The binder covered a surface of strands and adjoining loops on bacterial elongation factor P, where nonpolar side chains lie among charged ones. The binder itself was a helical miniprotein of 63 residues. All structures and binding outcomes here were computational estimates, and none was measured.

Target sequence: MLSYSDLRPGTAFIMDGDPYVVLEYNFLRMQQRKPVAQTKIKNLRTGKTIQRTFHQNESFKEAEIGKETIIYIYNNRGKYWFHKEGNRKERFSIDTSVLGNAVNFLKENTEVTASIFKKDIINISIPVKMDLQVTETPPGVRGNTAQGGSKEAILETGYKLQVPFFINPGDIVRVNTETGEYTERVEKV

Starting binder: QEAREFRRFAALFRQQLAAARSEREAARVYQRFAREFERRLGPSPYFYDFVQIYQRALERRRQ

Computed backbone of the complex, before any changes:
Amino acid sequence: MLSYSDLRPGTAFIMDGDPYVVLEYNFLRMQQRKPVAQTKIKNLRTGKTIQRTFHQNESFKEAEIGKETIIYIYNNRGKYWFHKEGNRKERFSIDTSVLGNAVNFLKENTEVTASIFKKDIINISIPVKMDLQVTETPPGVRGNTAQGGSKEAILETGYKLQVPFFINPGDIVRVNTETGEYTERVEKV
Amino acid sequence: QEAREFRRFAALFRQQLAAARSEREAARVYQRFAREFERRLGPSPYFYDFVQIYQRALERRRQ
Repeated sequence: MLSYSDLRPGTAFIMDGDPYVVLEYNFLRMQQRKPVAQTKIKNLRTGKTIQRTFHQNESFKEAEIGKETIIYIYNNRGKYWFHKEGNRKERFSIDTSVLGNAVNFLKENTEVTASIFKKDIINISIPVKMDLQVTETPPGVRGNTAQGGSKEAILETGYKLQVPFFINPGDIVRVNTETGEYTERVEKV
Repeated sequence: QEAREFRRFAALFRQQLAAARSEREAARVYQRFAREFERRLGPSPYFYDFVQIYQRALERRRQ
């Protein structure tokens, strides 16, 4: 159980059946009044942010965020389909509002970690390093080997990024999924 | 566009979290960036990604 003074920034807790996370926290102690916790909190299910003042007698359960491995299947008509690890028959879609950054790097059979509140997936996490195939990029110009040059490439996921001039269509490149940047060529065609 | 804006936001956030010398300082960075996230990105599919950056930073500091 979390008391009103435990609702520090980044804390996840349950209020009215929903998971919230604390964005801002200010403990206010006035000489002639009981202390209060002034907060800005965000509903992780709805995305709505509210300001709320909590009093000494209020307590809350921590929001227990479970984790589960799921496998990406494909995008079909704007929906992103997954199955549970070890159970290909149980399929479900996840909205882009939950997927966030991951939509840029999901390829068939990507293993991702789902963050679960009760029965709902509220977020997914992808590996920091992903190896993805280049599907389109301009030809490398052999006469222009100046260092520091880059060109745009399109990956198998549709994601666009800058790559060195020596990258060719069909190459497999490693991408840092947190920054969205090319890191190295893993496989040459 | 939204993904590009978030990545730039997150890069700055990670940089300032790494420079924080205590959990108290990291919490101040988090609060400042949370306000900026609401102002610039509003409702966004990247919000939990933003929170997780902070949560991971706290875990690393405690290890």

The starting design had no reliably predicted placement on the target. Each candidate was made by editing the running best binder and was compared with it.

Candidate 1 combined Glu38→Asp in helix 2 with Tyr48→His and Arg56→Tyr in helix 3, none of which had assignable contacts yet. It was a poorer predicted binder and was dropped. Its placement was also uncertain, leaving no contacts to explain the decline.

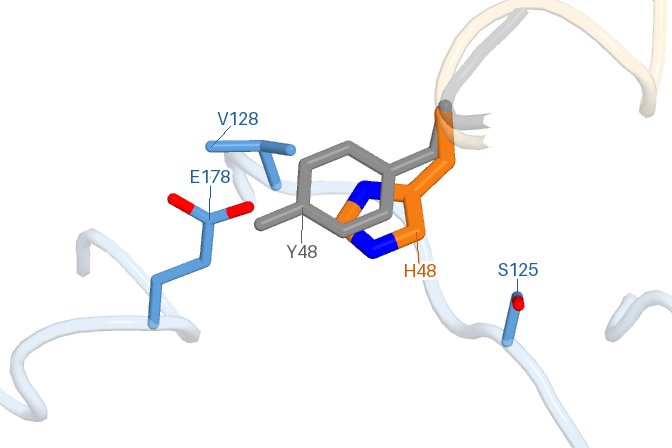
Tyr48→His near target Ser125, Val128 and Glu178, with the old binder overlaid on the new pose (old side chain gray, new orange, target blue). Throughout, dashed lines are the polar contacts of just the one model drawn; the discussion ignores those that don't recur across predictions.

Candidate 2 made a single edit to the unplaced starting design, Tyr48→Leu. This was predicted to boost binding and gave a new running best. The binder now had a defined pose, with Leu48 against target Leu44 and Ile65. A compact aliphatic side chain probably fitted this nonpolar patch better than a bulky ring with a hydroxyl.

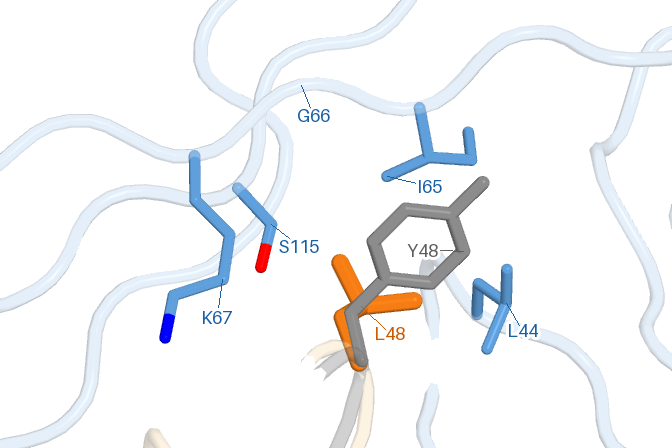
Tyr48→Leu near target Leu44, Ile65 and Lys67, with the old binder overlaid on the new pose.

Candidate 3 paired Gln31→Val in helix 2 with Phe47→Gln in helix 3. Gln31 had touched target Glu24 and hydrogen-bonded to the Tyr25 backbone, while Phe47 had covered target Val21, Leu23, Lys42 and Leu44. Predicted binding diminished sharply, and the pair was discarded. No dependable pose remained, plausibly because a polar amide could not replace the ring's hydrophobic packing, though either edit could have contributed.

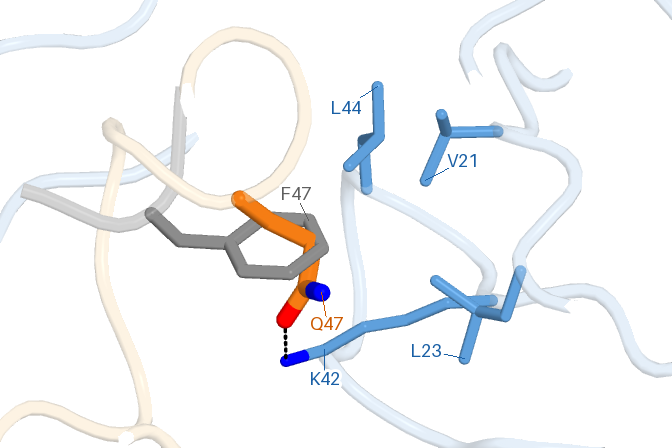
Phe47→Gln beside target Val21, Leu23, Lys42 and Leu44.

Candidate 4 carried Gln1→Ser at the N-terminus and Gln55→His in helix 3. Gln1 had only grazed target Lys129, and Gln55 had hydrogen-bonded to the backbone of target Gly10. A much poorer predicted binder, it was set aside. The pose became uncertain, with the lost backbone bond the likelier cause.

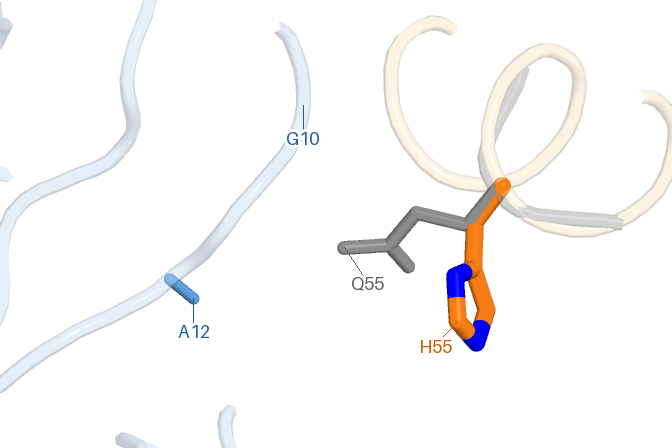
Gln55→His near target Gly10 and Ala12, with the variant overlaid on the earlier pose.

Candidate 5 altered helix 3 with Leu48→Ile, Val51→Tyr and Tyr54→His. On the target, Leu48 had contacted Leu44 and Ile65, Val51 had met Val21, and Tyr54 had lain against Pro9 and Gly10. The set was predicted to be strongly deleterious and was rejected. The binder lost its defined placement, perhaps because three packing residues changed shape at once.

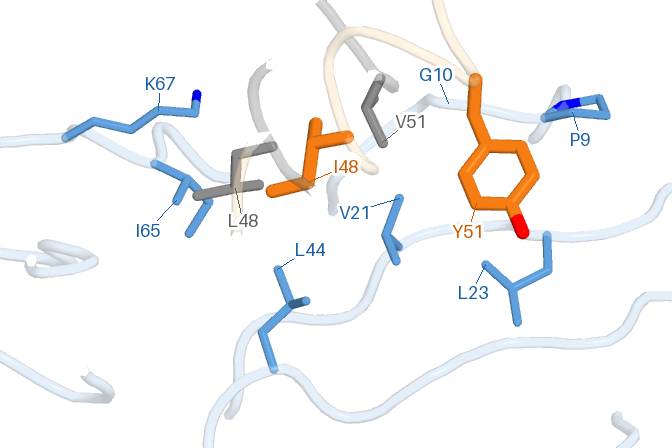
Leu48→Ile and Val51→Tyr among target Val21, Leu23, Leu44 and Ile65.

Candidate 6 introduced Glu38→Lys and Leu48→Gln, replacing a salt-bridge partner of target Lys42 and the leucine on target Leu44 and Ile65. Predicted binding fell steeply, so neither was kept. No clear pose emerged. Charge repulsion and a polar group on a nonpolar patch were both reasonable explanations.

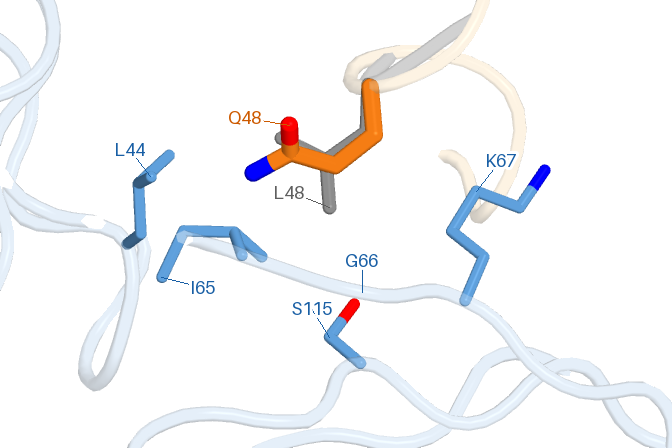
Leu48→Gln near target Leu44 and Ile65, with the variant overlaid on the earlier pose.

Candidate 7 combined Leu41→Asn in helix 2, Ser44→Asp in the following loop and Asp49→Gln in helix 3. Leu41 had lacked a consistent contact, Ser44 had brushed target Ser125, and Asp49 had formed a salt bridge with target Lys67. It was a better predicted binder, and all three edits were carried forward. The pose shifted: Asn41 lightly touched target residues Thr46 to Thr49, while Asp44 and Gln49 had no stable partners. The benefit may have been indirect, since binder Ala34 now met target Leu23 and binder Phe37 made a backbone hydrogen bond to target Lys42.

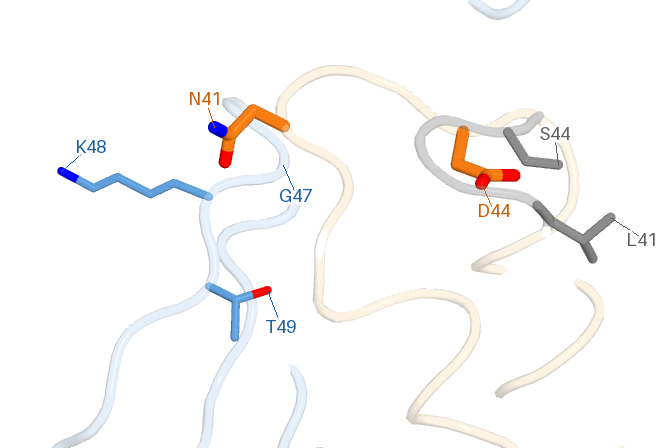
Leu41→Asn and Ser44→Asp with target Gly47, Lys48 and Thr49, the old binder overlaid on the new pose.

Candidate 8 made Tyr30→Phe in helix 2 and Gln52→Tyr in helix 3. Tyr30 had rested on target Pro9, Gly10 and Leu23 and hydrogen-bonded to the Val22 backbone; Gln52 had no regular partner. The pair was predicted to be beneficial and joined the running best. The binder moved again, placing Phe30 on target Pro9, Gly10 and Val21, and Tyr52 on target Gly66 and Lys67. Glycine leaves the backbone accessible to a flat ring, so the added packing may have outweighed the hydrogen bonds lost in the move.

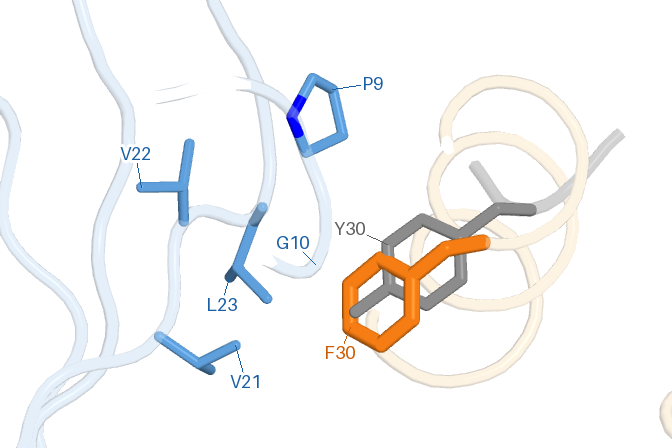
Tyr30→Phe beside target Pro9, Gly10, Val21, Val22 and Leu23.

Candidate 9 brought together Gly42→Ile, Leu48→Ile and Tyr52→Ser. The loop glycine had made no lasting contact, Leu48 had touched target Leu44 and Asn123, and Tyr52 had covered target Gly66 and Lys67. The edits were predicted to diminish binding and were dropped. Ile48 met target Ile122 and Asn123, and Ser52 scarcely reached target Lys67. Reduced packing probably cost more than a new salt bridge from binder Asp44 to target Lys42 returned.

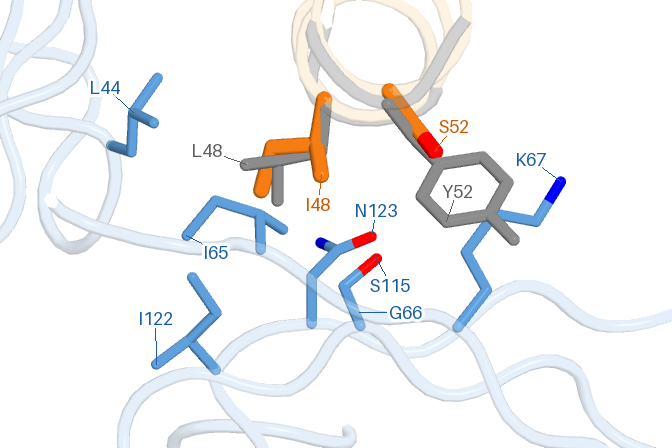
Leu48→Ile and Tyr52→Ser among target Leu44, Gly66, Lys67, Ile122 and Asn123.

Candidate 10 carried Ala3→Glu in helix 1 and Gln55→Leu. Ala3 had sat against target Val128, and Gln55 had hydrogen-bonded to the backbone of target Ala63 and Ile65. It was a far poorer predicted binder and was discarded. In a displaced pose, Glu3 found no partner and Leu55 lay on target Gly10. Leucine's side chain cannot hydrogen-bond, and a charge suits valine poorly, so both edits were suspect.

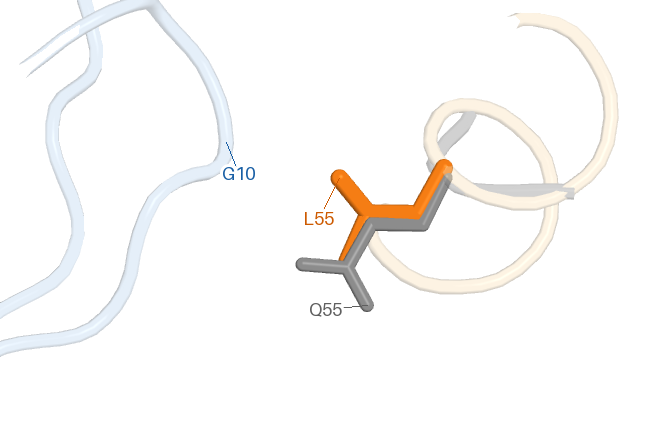
Gln55→Leu near target Gly10, with the old binder overlaid on the new pose.

Candidate 11 paired Glu2→Leu in helix 1 with the reversion Gln49→Asp. Glu2 had been close to the like-charged target Glu178, and Gln49 had skimmed target Ser125. Predicted binding rose, and both were retained. Leu2 packed against target Glu178 and made a backbone hydrogen bond to it, while Asp49 regained its salt bridge with target Lys67. Better charge matching at both sites was the likely reason.

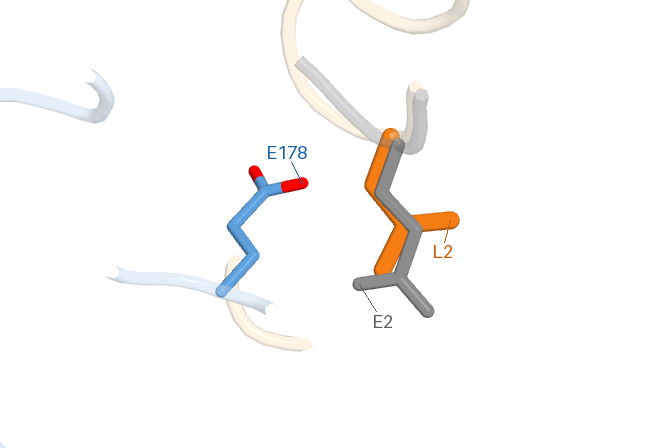
Glu2→Leu beside target Glu178.

Candidate 12 introduced Phe30→Val and Arg56→Lys. Phe30 had covered target Pro9, Gly10 and Val21; Arg56 had formed a salt bridge with target Glu64 and a hydrogen bond to the Ile65 backbone. The pair was predicted to be highly deleterious and was rejected. The binder could no longer be placed reliably. Valine lacks the ring's reach, and lysine lacks arginine's spread of hydrogen-bond donors; either could have mattered.

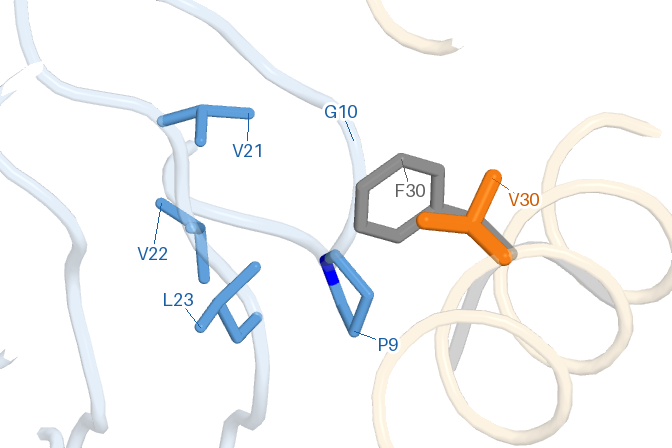
Phe30→Val beside target Pro9, Gly10 and Val21.

Candidate 13 made only Tyr52→Gln, at the residue lying on target Gly66 and Lys67. This was predicted to diminish binding greatly, so tyrosine stayed. Gln52 held no contact, and as the binder shifted, its Leu2 and Ala3 left target Glu178 and Val128. The ring apparently helped set the orientation of the whole binder.

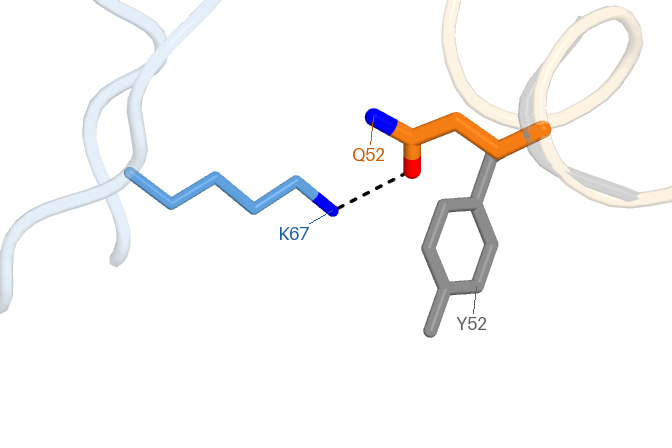
Tyr52→Gln near target Lys67, with the old binder overlaid on the new pose.

Candidate 14 combined Phe30→Tyr with the loop edit Tyr46→Ala. Phe30 had contacted target Pro9, Gly10 and Val21, and Tyr46 had hydrogen-bonded to target Glu178. The result was a much poorer predicted binder and was not kept. Tyr30 retained the same packing partners, but neither Ala46 nor binder Leu2 bonded to Glu178. That pointed toward the loop edit without clearing the added hydroxyl.

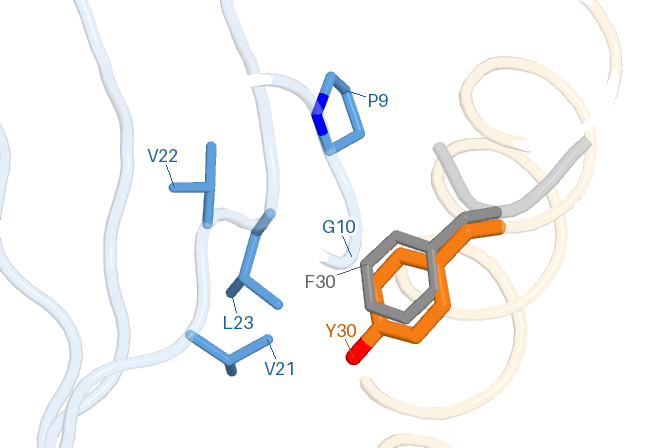
Phe30→Tyr beside target Pro9, Gly10 and Val21.

Candidate 15 carried Asp44→Asn and Phe47→Met. Asp44 had no persistent contact, while Phe47 had covered target Val21, Leu23, Lys42 and Leu44. Together they were predicted to boost binding and became part of the running best. Met47 kept those partners, and Asn44 made a backbone hydrogen bond to target Lys42. Binder Gln31 and Arg35 also engaged target Glu24, and binder Leu48 reached target Ile65. Flexible methionine may have allowed closer seating, although neither edit was tested alone.

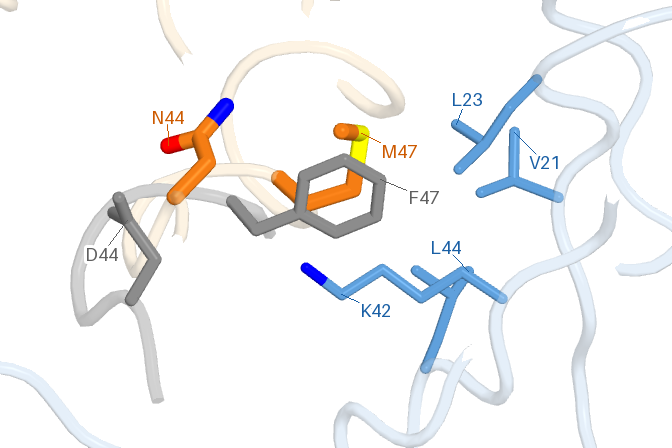
Phe47→Met and Asp44→Asn beside target Val21, Leu23, Lys42 and Leu44.

Candidate 16 made Phe30→Leu and Arg56→Ile, replacing the ring on target Pro9, Gly10 and Val21 and the arginine bonded to target Glu64 and Ile65. Predicted binding dropped a long way, and the edits were abandoned. No trustworthy pose remained. Isoleucine could not supply arginine's polar bonds, and leucine may have matched the surface less well than a ring.

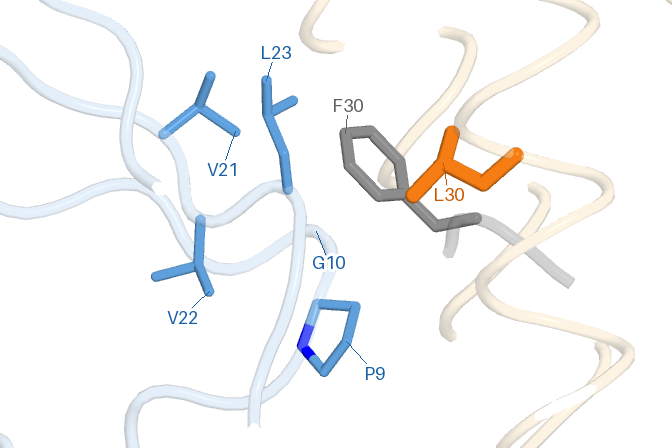
Phe30→Leu beside target Pro9, Gly10 and Val21.

Candidate 17 paired the reversions Phe30→Tyr and Tyr52→Gln, at the rings lying over target Gly10 and Gly66 respectively. It was a far poorer predicted binder and was dropped. Its placement was unresolved, and given candidate 13, losing Tyr52 could have been sufficient.

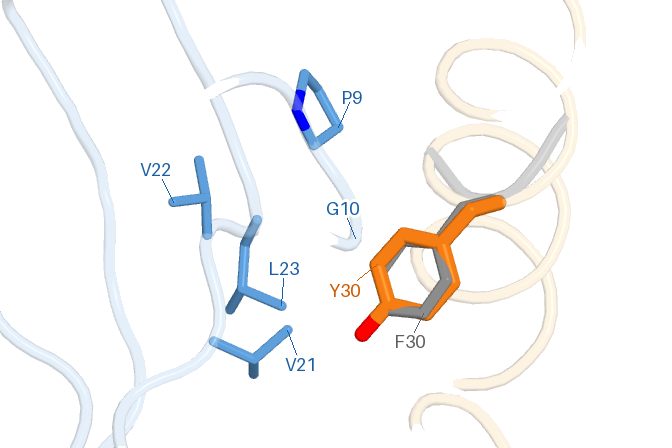
Phe30→Tyr near target Pro9, Gly10 and Val21, with the variant overlaid on the earlier pose.

Candidate 18 applied Tyr52→Gln alone to the running best, where the tyrosine still rested on target Gly66 and Lys67. The edit was predicted to be severely deleterious and was rejected. The pose was no longer well defined, suggesting that the contacts gained in candidate 15 could not substitute for this ring.

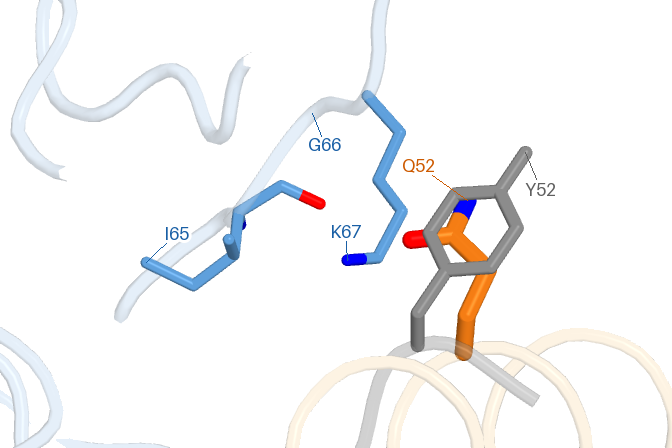
Tyr52→Gln beside target Ile65, Gly66 and Lys67.

The overall best was candidate 15, a far better predicted binder than the start, with a confidently modelled interface. Its net edits were Glu2→Leu, Tyr30→Phe, Leu41→Asn, Ser44→Asn, Phe47→Met, Tyr48→Leu and Gln52→Tyr.

Final binder: QLAREFRRFAALFRQQLAAARSEREAARVFQRFAREFERRNGPNPYMLDFVYIYQRALERRRQ

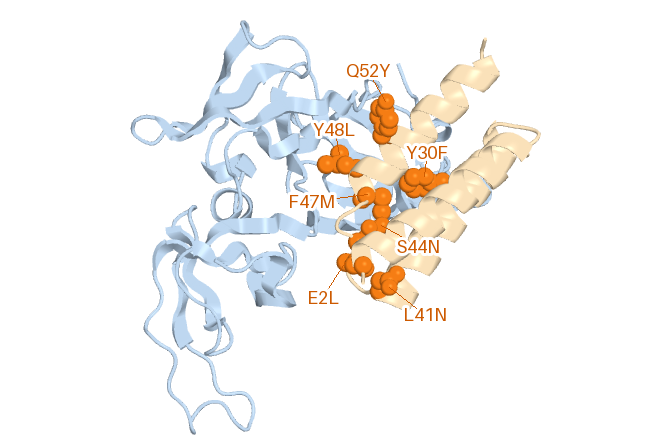
The final complex, with the target pale blue, the binder pale orange and side chains that differ from the start as orange spheres.

The predictions favored an interface carried mainly by binder helix 3. Single edits gave the firmest evidence, supporting leucine at 48 for target Leu44 and Ile65, and tyrosine at 52 for target Gly66 and Lys67. Binder Met47 and Val51 completed the nonpolar cover over target Val21 and Leu44, while Phe30 from helix 2 lay on target Pro9, Gly10 and Val21.

Around that core, with less certainty because the edits came in groups, the predictions favored matched polar partners: binder Gln55 for the target backbone at Ala63 and Ile65, Arg56 for target Glu64, Asp49 for target Lys67, Tyr46 for target Glu178, and Gln31 and Arg35 for target Glu24. They argued against glutamine at binder positions 47, 48 and 52, smaller aliphatic residues at 30, acidic residues at 2 and 3, and replacements at 55 and 56 that gave up hydrogen bonds to the target's backbone.